# Binding a glycosyltransferase with a 74-residue minibinder: mutations and their predicted effects

The target is a glycosyltransferase; the sequence may be one domain of it.

Target sequence: MPAETPHLHLLAKAPLAGQAKTRLAPLLGLEGAACAHAELVRHCVASACKALPAENVTLWTALDHVHPLFIELREAFGVALSAQPEGDLGARVRYALNSTPGPAMLMGSDCPSITSTLITACAQQLARFDVVLLPAEDGGYGFVGTRQDYPALFEDIPWGTKSVLTITKQRIRQLGLSAAYPETIWDVDRPEDWQRWKSAPISV

Starting binder: MSPIAEEIIAYTALAYRLPPRERMEALLWLIKKAGDDPEARRLVAEAARETVRKHGREIPRHMLREAREFIRRN

A model of the two together, with the target as the first chain:
Amino acid sequence: MPAETPHLHLLAKAPLAGQAKTRLAPLLGLEGAACAHAELVRHCVASACKALPAENVTLWTALDHVHPLFIELREAFGVALSAQPEGDLGARVRYALNSTPGPAMLMGSDCPSITSTLITACAQQLARFDVVLLPAEDGGYGFVGTRQDYPALFEDIPWGTKSVLTITKQRIRQLGLSAAYPETIWDVDRPEDWQRWKSAPISV
Amino acid sequence: MSPIAEEIIAYTALAYRLPPRERMEALLWLIKKAGDDPEARRLVAEAARETVRKHGREIPRHMLREAREFIRRN
Repeated sequence: MPAETPHLHLLAKAPLAGQAKTRLAPLLGLEGAACAHAELVRHCVASACKALPAENVTLWTALDHVHPLFIELREAFGVALSAQPEGDLGARVRYALNSTPGPAMLMGSDCPSITSTLITACAQQLARFDVVLLPAEDGGYGFVGTRQDYPALFEDIPWGTKSVLTITKQRIRQLGLSAAYPETIWDVDRPEDWQRWKSAPISV
Repeated sequence: MSPIAEEIIAYTALAYRLPPRERMEALLWLIKKAGDDPEARRLVAEAARETVRKHGREIPRHMLREAREFIRRN
């Protein structure tokens, strides 16, 4: 019998000038930073849809649910659109992961190093592990996969700090869950990250 | 026409490009954007009414309930 294909949930803000990738504004201007964010979102959706059938991919929107970028991506790739619920990041992540049956995965739209090959590898790991995480160089993670609902992994997490991954690993151990960490990734946030991405293009 | 109502016309056109379940979700999201503007609310209600009439069987019950309540008031 073929293995169950996990669902992949992507979180993305609308590319609104002054509200997306503002740390890139010194390099690109506010409009340029919004365009850079849109380029990252397109890249991440393309990677997801190369790794998985479109019916297994949902794009979770913030700031502007009907932004033309999201409509275009829905039409081009066939991914479902949903508006992110209210709440902190943990509440939103858990909500998305539980919105589909079976094992589920979630990623942001900031990490072009999450290639289609890496997404496929993470999906395969969920056949054997309760949790899959892709650690980020900044001390968090950019990708999480879970076999079931594990509320303690997402509650009372100091999101945005260097401690996120350490705390999450601690809770995984406390719950007796198995976990895999296939690769460390990096996100595009500051001008040096943008230059890093543009100087060494990463395939979808 | 108010700036909000003009925005709602543009957003409604985008929502119509979505399949019925996703369209209804977008229209319900637009209720918040319409705020207290009567013209904007009427425009969202009109789009929601049409979507319920043509595609109600494809829309989850909780969305239909919310949509029908909004339609009744606007």

Every structure and every binding outcome below was computed from predicted interfaces; nothing here has been measured.

## 1. Ile4Leu, Tyr11Lys, Tyr16Phe

All three positions are on the binder's helix 1. Tyr11 hydrogen-bonds to the target's Asp64 and packs against Asp64 and Val66. Ile4 and Tyr16 have no steady contact with the target.

After Ile4Leu, Tyr11Lys and Tyr16Phe, the predicted affinity for the target is far higher, so all three mutations are carried forward. Lys11 now forms a salt bridge with Asp64 and still packs on Val66. Swapping a neutral ring for a positive charge beside an acidic residue probably helps, but the other two mutations came along with it, so the gain can't be pinned on Lys11. Elsewhere, binder Glu22 loses its hydrogen bond to the backbone of target Leu81.

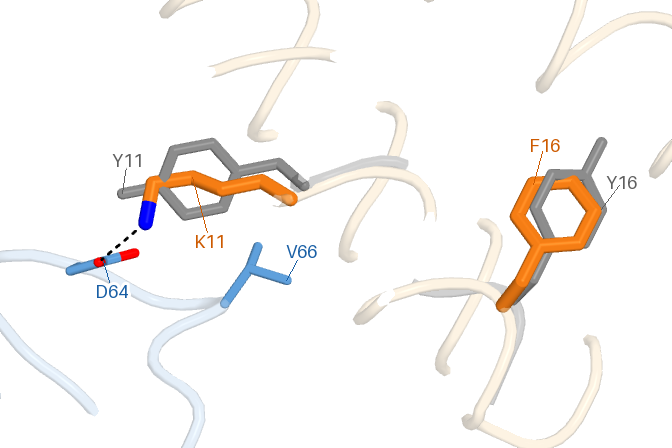
Close-up of Tyr11Lys and Tyr16Phe, old side chains gray and new ones orange, with target residues Asp64 and Val66 in blue. These views use one predicted model apiece and draw its polar contacts as dashes; the text follows the consensus of the predictions, so the two can differ.

## 2. Lys11Pro, Leu14Tyr, Arg17Asn

These are three more helix 1 positions. In the working design, Lys11 pairs with Asp64 and packs on Val66, Leu14 packs on Val66 and Pro68, and Arg17 packs on Ile71 while forming a salt bridge with Glu75.

Binding to the target after Lys11Pro, Leu14Tyr and Arg17Asn is predicted to be greatly reduced, so the working design stays as it was. The model finds no dependable placement for this binder, so there are no new contacts to read. One likely factor is the loss of both positive charges that faced target acids, along with proline's poor fit inside a helix.

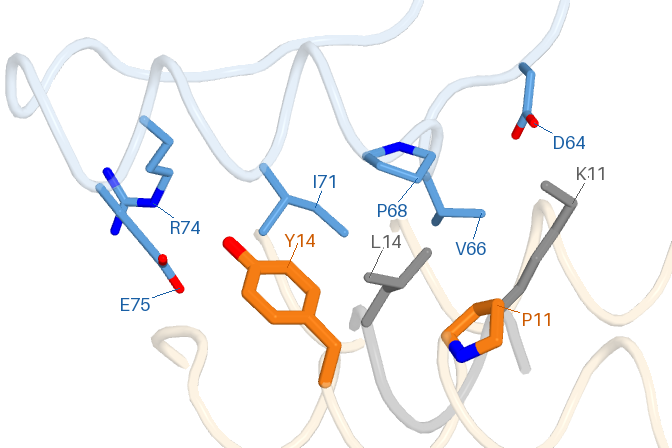
Close-up of Lys11Pro and Leu14Tyr, with target residues Asp64, Val66, Pro68, Ile71, Arg74 and Glu75.

## 3. Lys11Arg, Arg17Lys, Glu25Gln

Lys11 and Arg17 hold the salt bridges to Asp64 and Glu75. Glu25, on helix 2, makes only marginal contact with His65, Leu81, Ser82 and Ala83 at this stage.

As long as Lys11Arg, Arg17Lys and Glu25Gln are included, the binder is expected to underperform the working design, which is kept. Arg11 reproduces the contacts of Lys11. Lys17 still packs on Ile71 and Glu75, but its salt bridge is gone, which may be part of the cost. Gln25 remains marginal. The binder's Glu7 also ends up near Asp64, an unfavorable pairing of like charges.

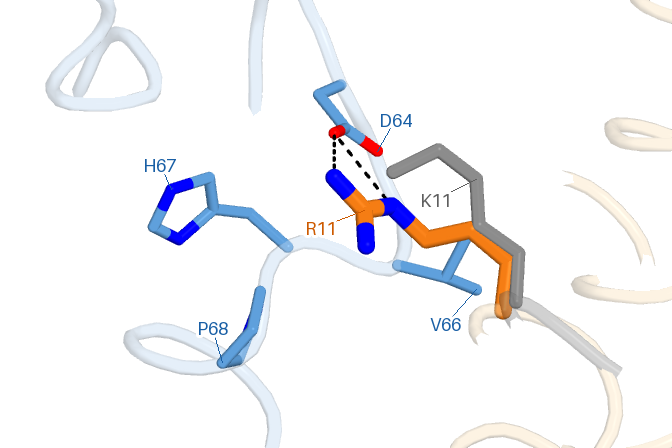
Close-up of Lys11Arg, with target residues Asp64, Val66, His67 and Pro68.

## 4. Leu14Phe, Arg17Glu, Glu25Thr

Leu14 packs on Val66 and Pro68, Arg17 pairs with Glu75 and packs on Ile71, and Glu25 sits loosely near His65 and the Leu81–Ala83 strand.

The predicted interface for Leu14Phe, Arg17Glu and Glu25Thr is likely much worse than that of the working design, which remains unchanged. No reliable bound arrangement emerges. Arg17Glu would put a negative charge where the target already has Glu75, so repulsion is a plausible contributor; the separate effects of Phe14 and Thr25 can't be told.

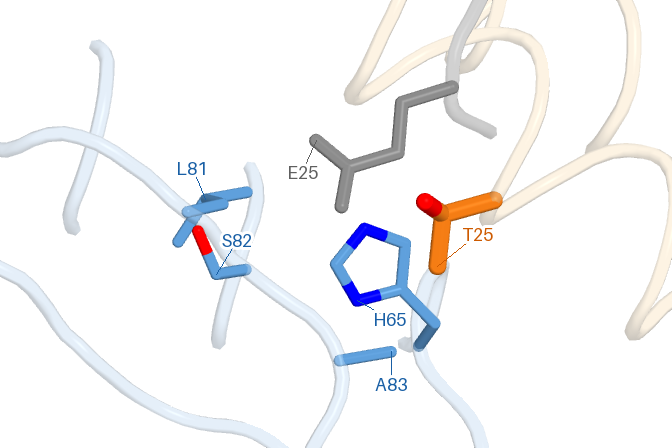
Close-up of Glu25Thr, with target residues His65, Leu81, Ser82 and Ala83.

## 5. Ala15Phe, Arg17Lys, Glu25Tyr

Ala15, on helix 1, lies at the edge of contact with Val66. Arg17 and Glu25 have the roles described above.

With Ala15Phe, Arg17Lys and Glu25Tyr evaluated together, this binder is predicted to bind far more weakly than the working design, so none of the three is kept. Again the complex can't be placed with confidence. Two small or loosely seated side chains have become bulky rings, and crowding is a reasonable suspicion, though no contacts are available to confirm it.

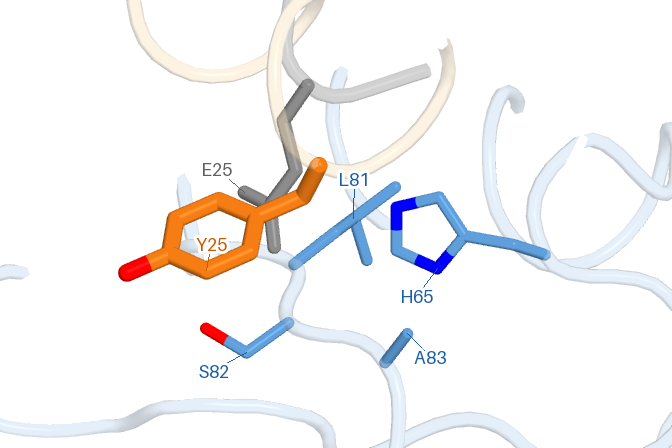
Close-up of Glu25Tyr, with target residues His65, Leu81, Ser82 and Ala83.

## 6. Ala10Lys, Thr12Ile, Met63Gln

Ala10 and Thr12 are on helix 1 and Met63 is on helix 4. None has a steady contact with the target.

After Ala10Lys, Thr12Ile and Met63Gln, the predicted affinity for the target is higher, and all three join the working design. The new side chains don't touch the target steadily either. The listed gain is at Leu14, which now packs on Ile71 as well as Pro68. The contacts don't explain how the mutations produce this, or which of them matters.

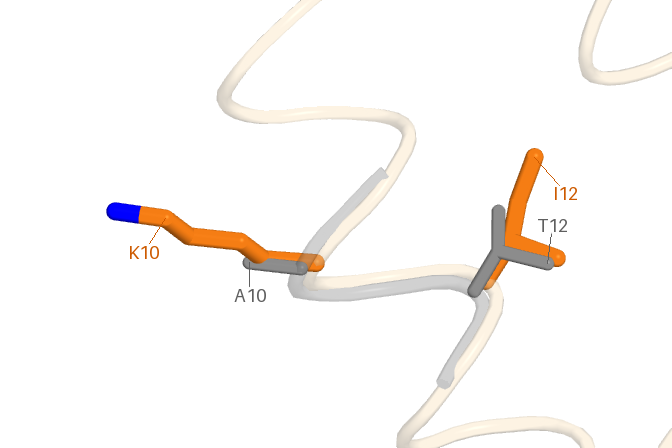
Close-up of Ala10Lys and Thr12Ile, with no target residue close enough to be drawn.

## 7. Leu14Met, Glu22Leu, Trp29Leu

Leu14 packs on Pro68 and Ile71. On helix 2, Glu22 packs on Arg74 and forms a salt bridge with it, while Trp29 packs on Asp64, His65 and Val66.

Binding to the target after Leu14Met, Glu22Leu and Trp29Leu is predicted to be much reduced, and the working design stands. The binder moves to a different pose: Met14 packs on Arg173 and Gln174, Leu22 on Ala152 and Glu155, and Leu29 on Tyr150 and Leu175. Losing the Glu22 charge and the broad Trp29 ring together may have weakened its hold on the original site.

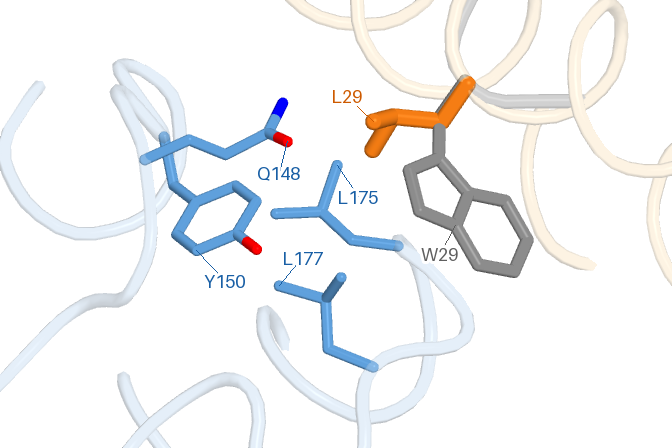
Close-up of Trp29Leu, the old binder laid onto the new pose, with target residues Gln148, Tyr150, Leu175 and Leu177.

## 8. Lys11His, Glu22Asn, Leu30Val

Lys11 pairs with Asp64 and packs on Val66, Glu22 pairs with Arg74, and Leu30, on helix 2, only grazes Val66.

As long as Lys11His, Glu22Asn and Leu30Val are included, the binder is expected to fall far short of the working design, which is retained. His11 keeps a hydrogen bond to Asp64 and the packing on Val66. Asn22 scarcely reaches Arg74, and its missing charge is a likely part of the loss. Val30 is as peripheral as Leu30 was. Glu25 also loses its hydrogen bond to the backbone of Ala83.

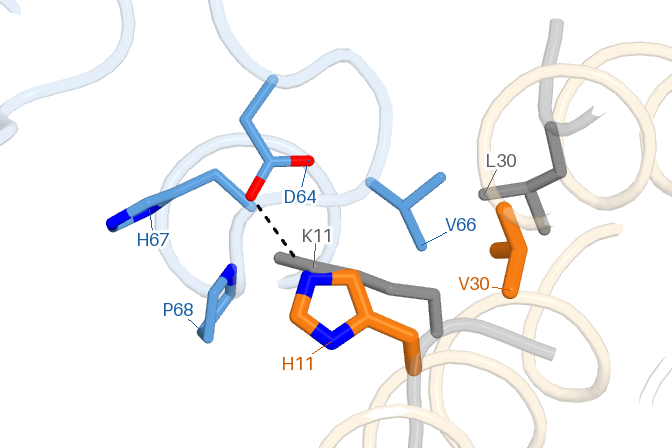
Close-up of Lys11His and Leu30Val, with target residues Asp64, Val66, His67 and Pro68.

## 9. Lys11Glu, Leu14Arg, Leu18Phe

Lys11 and Leu14 make the contacts already described. Leu18, in the loop after helix 1, packs on Ile71 and Arg74.

The predicted interface for Lys11Glu, Leu14Arg and Leu18Phe is likely much worse than the working design's, so nothing changes. No trustworthy pose results. Lys11Glu sets a negative charge toward Asp64, and Leu14Arg puts a charge where an oily side chain met Pro68 and Ile71; either could plausibly hurt.

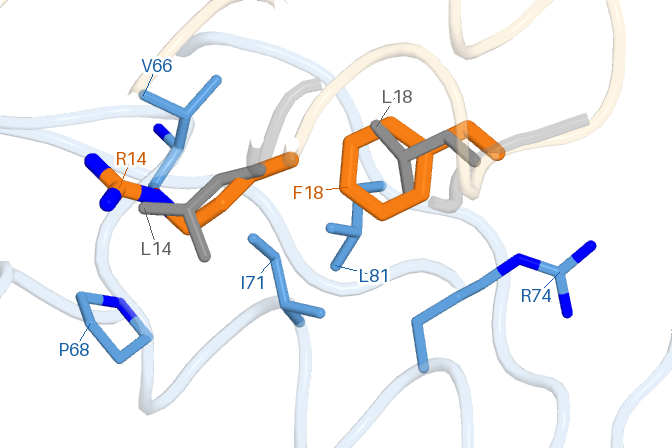
Close-up of Leu18Phe and Leu14Arg, with target residues Val66, Pro68, Ile71, Arg74 and Leu81.

## 10. Arg17Lys, Pro19Trp, Glu25Asn

Arg17 bridges to Glu75 and packs on Ile71. Pro19, in the loop, packs on Arg74. Glu25 now packs on Ser82 and hydrogen-bonds to the backbone of Ala83.

With Arg17Lys, Pro19Trp and Glu25Asn evaluated together, this binder is predicted to bind much more weakly than the working design, which is kept. Lys17 retains Ile71 but not the salt bridge. Trp19, despite its size, hardly meets Arg74, and Asn25 loses its hydrogen bond. Glu22 also stops packing on Arg74. The likely reason is this combined loss of contacts.

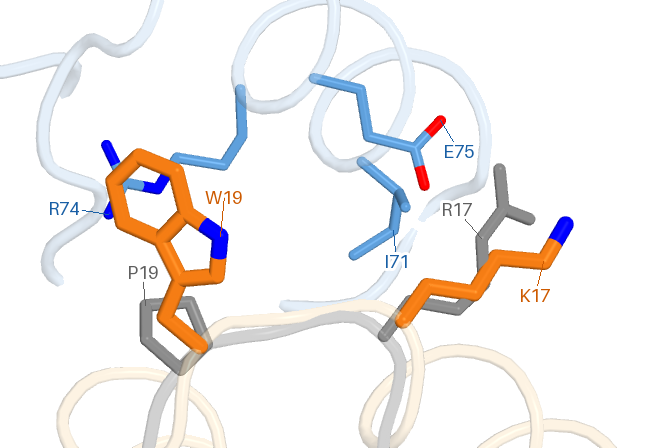
Close-up of Arg17Lys and Pro19Trp, with target residues Ile71, Arg74 and Glu75.

## 11. Leu18Glu, Glu22Tyr, Ala26Leu

Leu18 packs on Ile71 and Arg74, Glu22 pairs with Arg74, and Ala26, on helix 2, grazes His65 and Val66.

After Leu18Glu, Glu22Tyr and Ala26Leu, the predicted affinity for the target is far lower, and the working design is unchanged. Some contacts actually grow: Glu18 forms a salt bridge with Arg74, and Leu26 packs on His65, Val66 and Ile71. But Glu18 also sits near Glu75, a like charge, and Tyr22 packs on Arg74 without a salt bridge. Leu14 and Arg17 lose their packing on Ile71, perhaps because the larger Leu26 now occupies it.

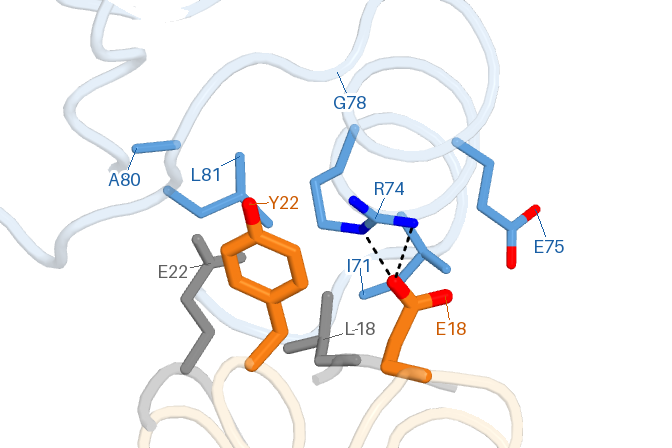
Close-up of Leu18Glu and Glu22Tyr, with target residues Ile71, Arg74, Glu75, Gly78, Ala80 and Leu81.

## 12. Leu14Met, Leu18Thr, Glu22Ile

The three original residues cover Pro68, Ile71 and Arg74, with Glu22 supplying the salt bridge to Arg74.

Binding to the target after Leu14Met, Leu18Thr and Glu22Ile is predicted to be greatly reduced, so the mutations are dropped. Met14 packs well, on Val66, Pro68 and Ile71. Thr18 barely reaches Ile71, and Ile22 packs on Arg74 but can't pair with its charge. Those two losses probably outweigh what Met14 keeps.

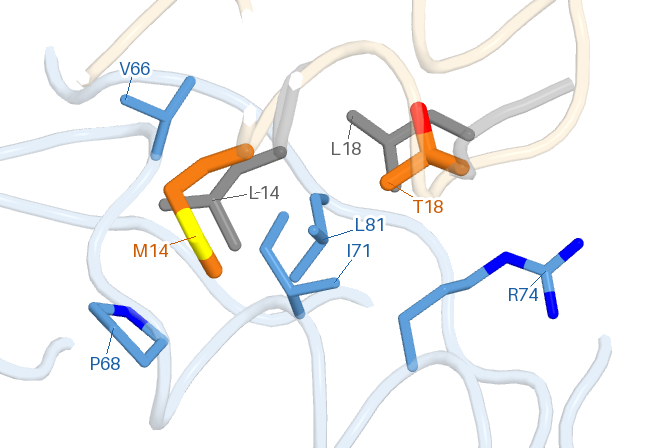
Close-up of Leu14Met and Leu18Thr, with target residues Val66, Pro68, Ile71, Arg74 and Leu81.

## 13. Ala15Thr, Pro19Asp, Glu25Met

Ala15 grazes Val66, Pro19 packs on Arg74, and Glu25 packs on Ser82 with a hydrogen bond to the backbone of Ala83.

As long as Ala15Thr, Pro19Asp and Glu25Met are included, the binder is expected to underperform the working design, which holds. Asp19 gains a salt bridge with Arg74, and Thr15 is as marginal as Ala15. Met25, which can't replace the lost hydrogen bond, only brushes Leu81, a probable part of the deficit. Leu14 also loses Ile71.

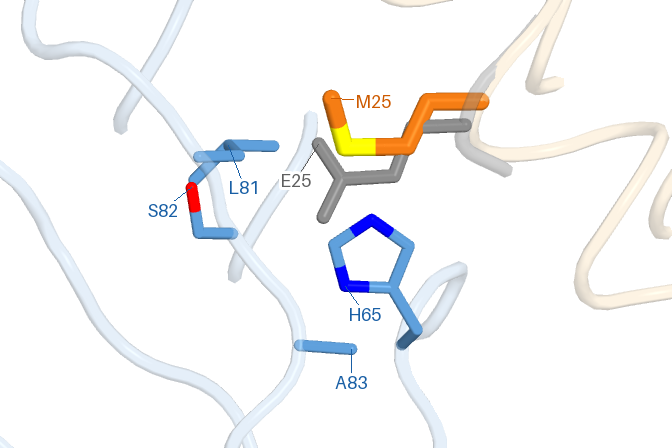
Close-up of Glu25Met, with target residues His65, Leu81, Ser82 and Ala83.

## 14. Lys11Arg, Glu22Gly, Leu30Trp

Lys11 pairs with Asp64, Glu22 pairs with Arg74, and Leu30 sits at the margin near Val66.

The predicted interface for Lys11Arg, Glu22Gly and Leu30Trp is likely worse than that of the working design, which is kept. The pose shifts. Arg11 keeps the salt bridge with Asp64 and Trp30 packs on Val66, yet Gly22, having no side chain, gives up Arg74 and only skims Ile71. That loss is a likely contributor.

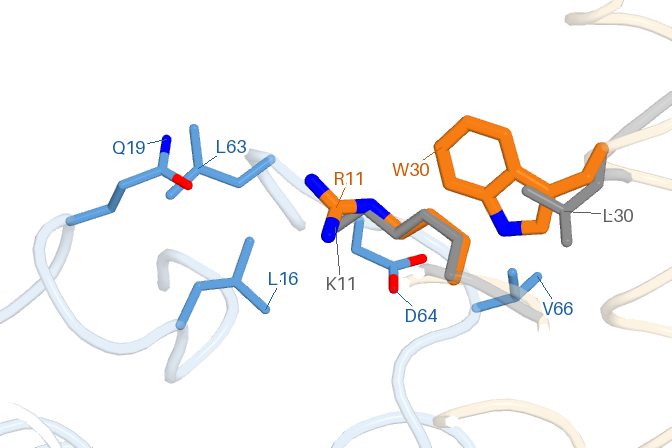
Close-up of Lys11Arg and Leu30Trp, the old binder laid onto the new pose, with target residues Leu16, Gln19, Leu63, Asp64 and Val66.

## 15. Leu14Val, Ala15Ile, Glu22Pro

Leu14 packs on Pro68 and Ile71, Ala15 grazes Val66, and Glu22 pairs with Arg74.

With Leu14Val, Ala15Ile and Glu22Pro evaluated together, this binder is predicted to bind far more weakly than the working design, which stays. Ile15 gains packing on Val66, but the shorter Val14 loses Pro68, and Pro22 packs on Arg74 without a salt bridge. Arg17, Leu18 and Glu25 each lose a contact too, so the damage probably reaches beyond the mutated positions.

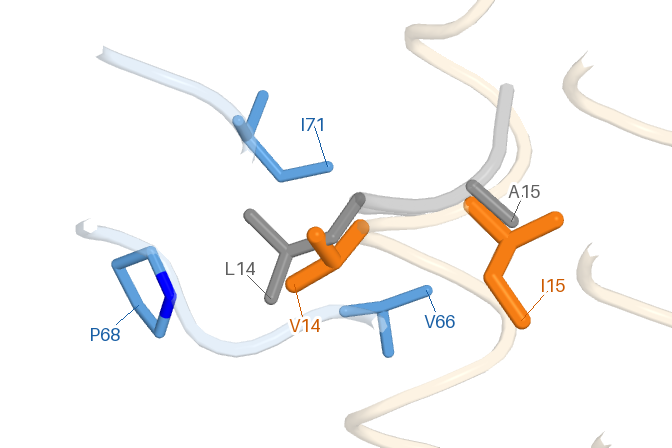
Close-up of Leu14Val and Ala15Ile, with target residues Val66, Pro68 and Ile71.

## 16. Lys11Asp, Leu14Ala, Arg17Lys

Lys11 and Arg17 provide the salt bridges to Asp64 and Glu75, with Leu14 packed on Pro68 and Ile71 between them.

After Lys11Asp, Leu14Ala and Arg17Lys, the predicted affinity for the target is far lower, and the working design is again kept. Asp11 faces Asp64 with the same charge, Ala14 reaches only Ile71, and Lys17 packs on Ile71 without a salt bridge. Charge repulsion at position 11 is a likely factor, alongside the lost packing.

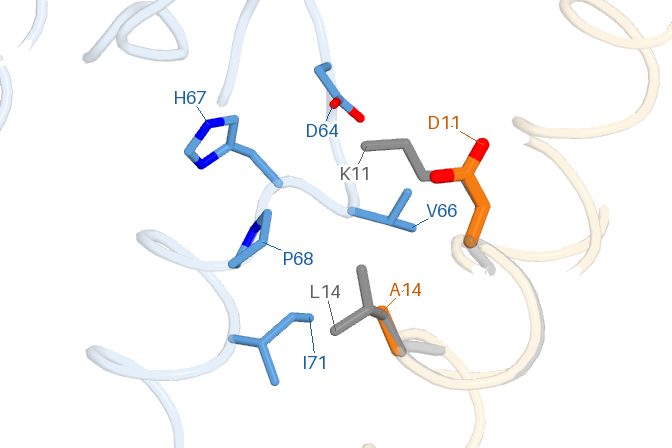
Close-up of Lys11Asp and Leu14Ala, with target residues Asp64, Val66, His67, Pro68 and Ile71.

## The best design and what this target wants

The best-predicted design is the one from variant 6. It carries Ile4Leu, Ala10Lys, Tyr11Lys, Thr12Ile, Tyr16Phe and Met63Gln, and is predicted to bind far better than the starting binder.

Final binder: MSPLAEEIIKKIALAFRLPPRERMEALLWLIKKAGDDPEARRLVAEAARETVRKHGREIPRHQLREAREFIRRN

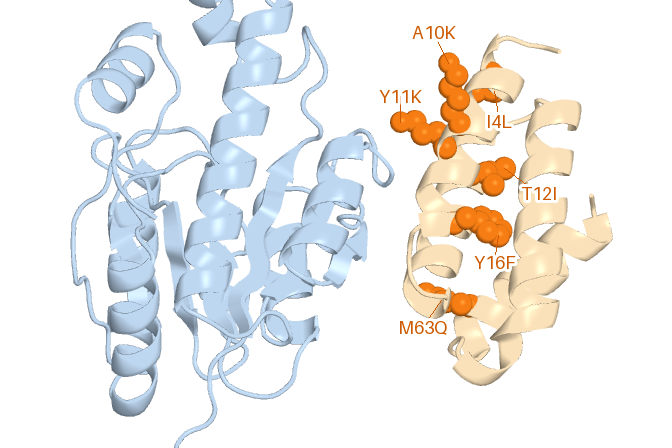
The whole final complex, target pale blue and binder pale orange, with the side chains that differ from the start as orange spheres.

Mutations always came in threes, so these lessons are what the predictions favor, not proof about any single residue.

Position 11 favors a positive charge facing Asp64. Arginine keeps that salt bridge, though both variants with it rank lower; acidic residues belong elsewhere. Position 17 favors arginine, which pairs with Glu75; lysine loses that salt bridge wherever a pose can be read.

Position 14 favors leucine against Pro68 and Ile71. Smaller, aromatic and charged replacements all appear in losing variants, as does methionine, even where it packs well. Leu18 supports the same patch, and Pro19 adds packing on Arg74.

Position 22 favors glutamate, paired with Arg74. Every replacement tried loses that salt bridge, even when it still packs there. Position 25 also favors glutamate, for its hydrogen bond to the backbone of Ala83. Trp29 covers Asp64, His65 and Val66, and its one replacement coincides with a move to another site.

Avoid negative charge near Asp64 or Glu75, and be wary of bulk at positions 15 and 26: added contact there didn't rescue any variant. Finally, positions away from the target deserve attention, since variant 6 improved the prediction without any new side chain touching it steadily.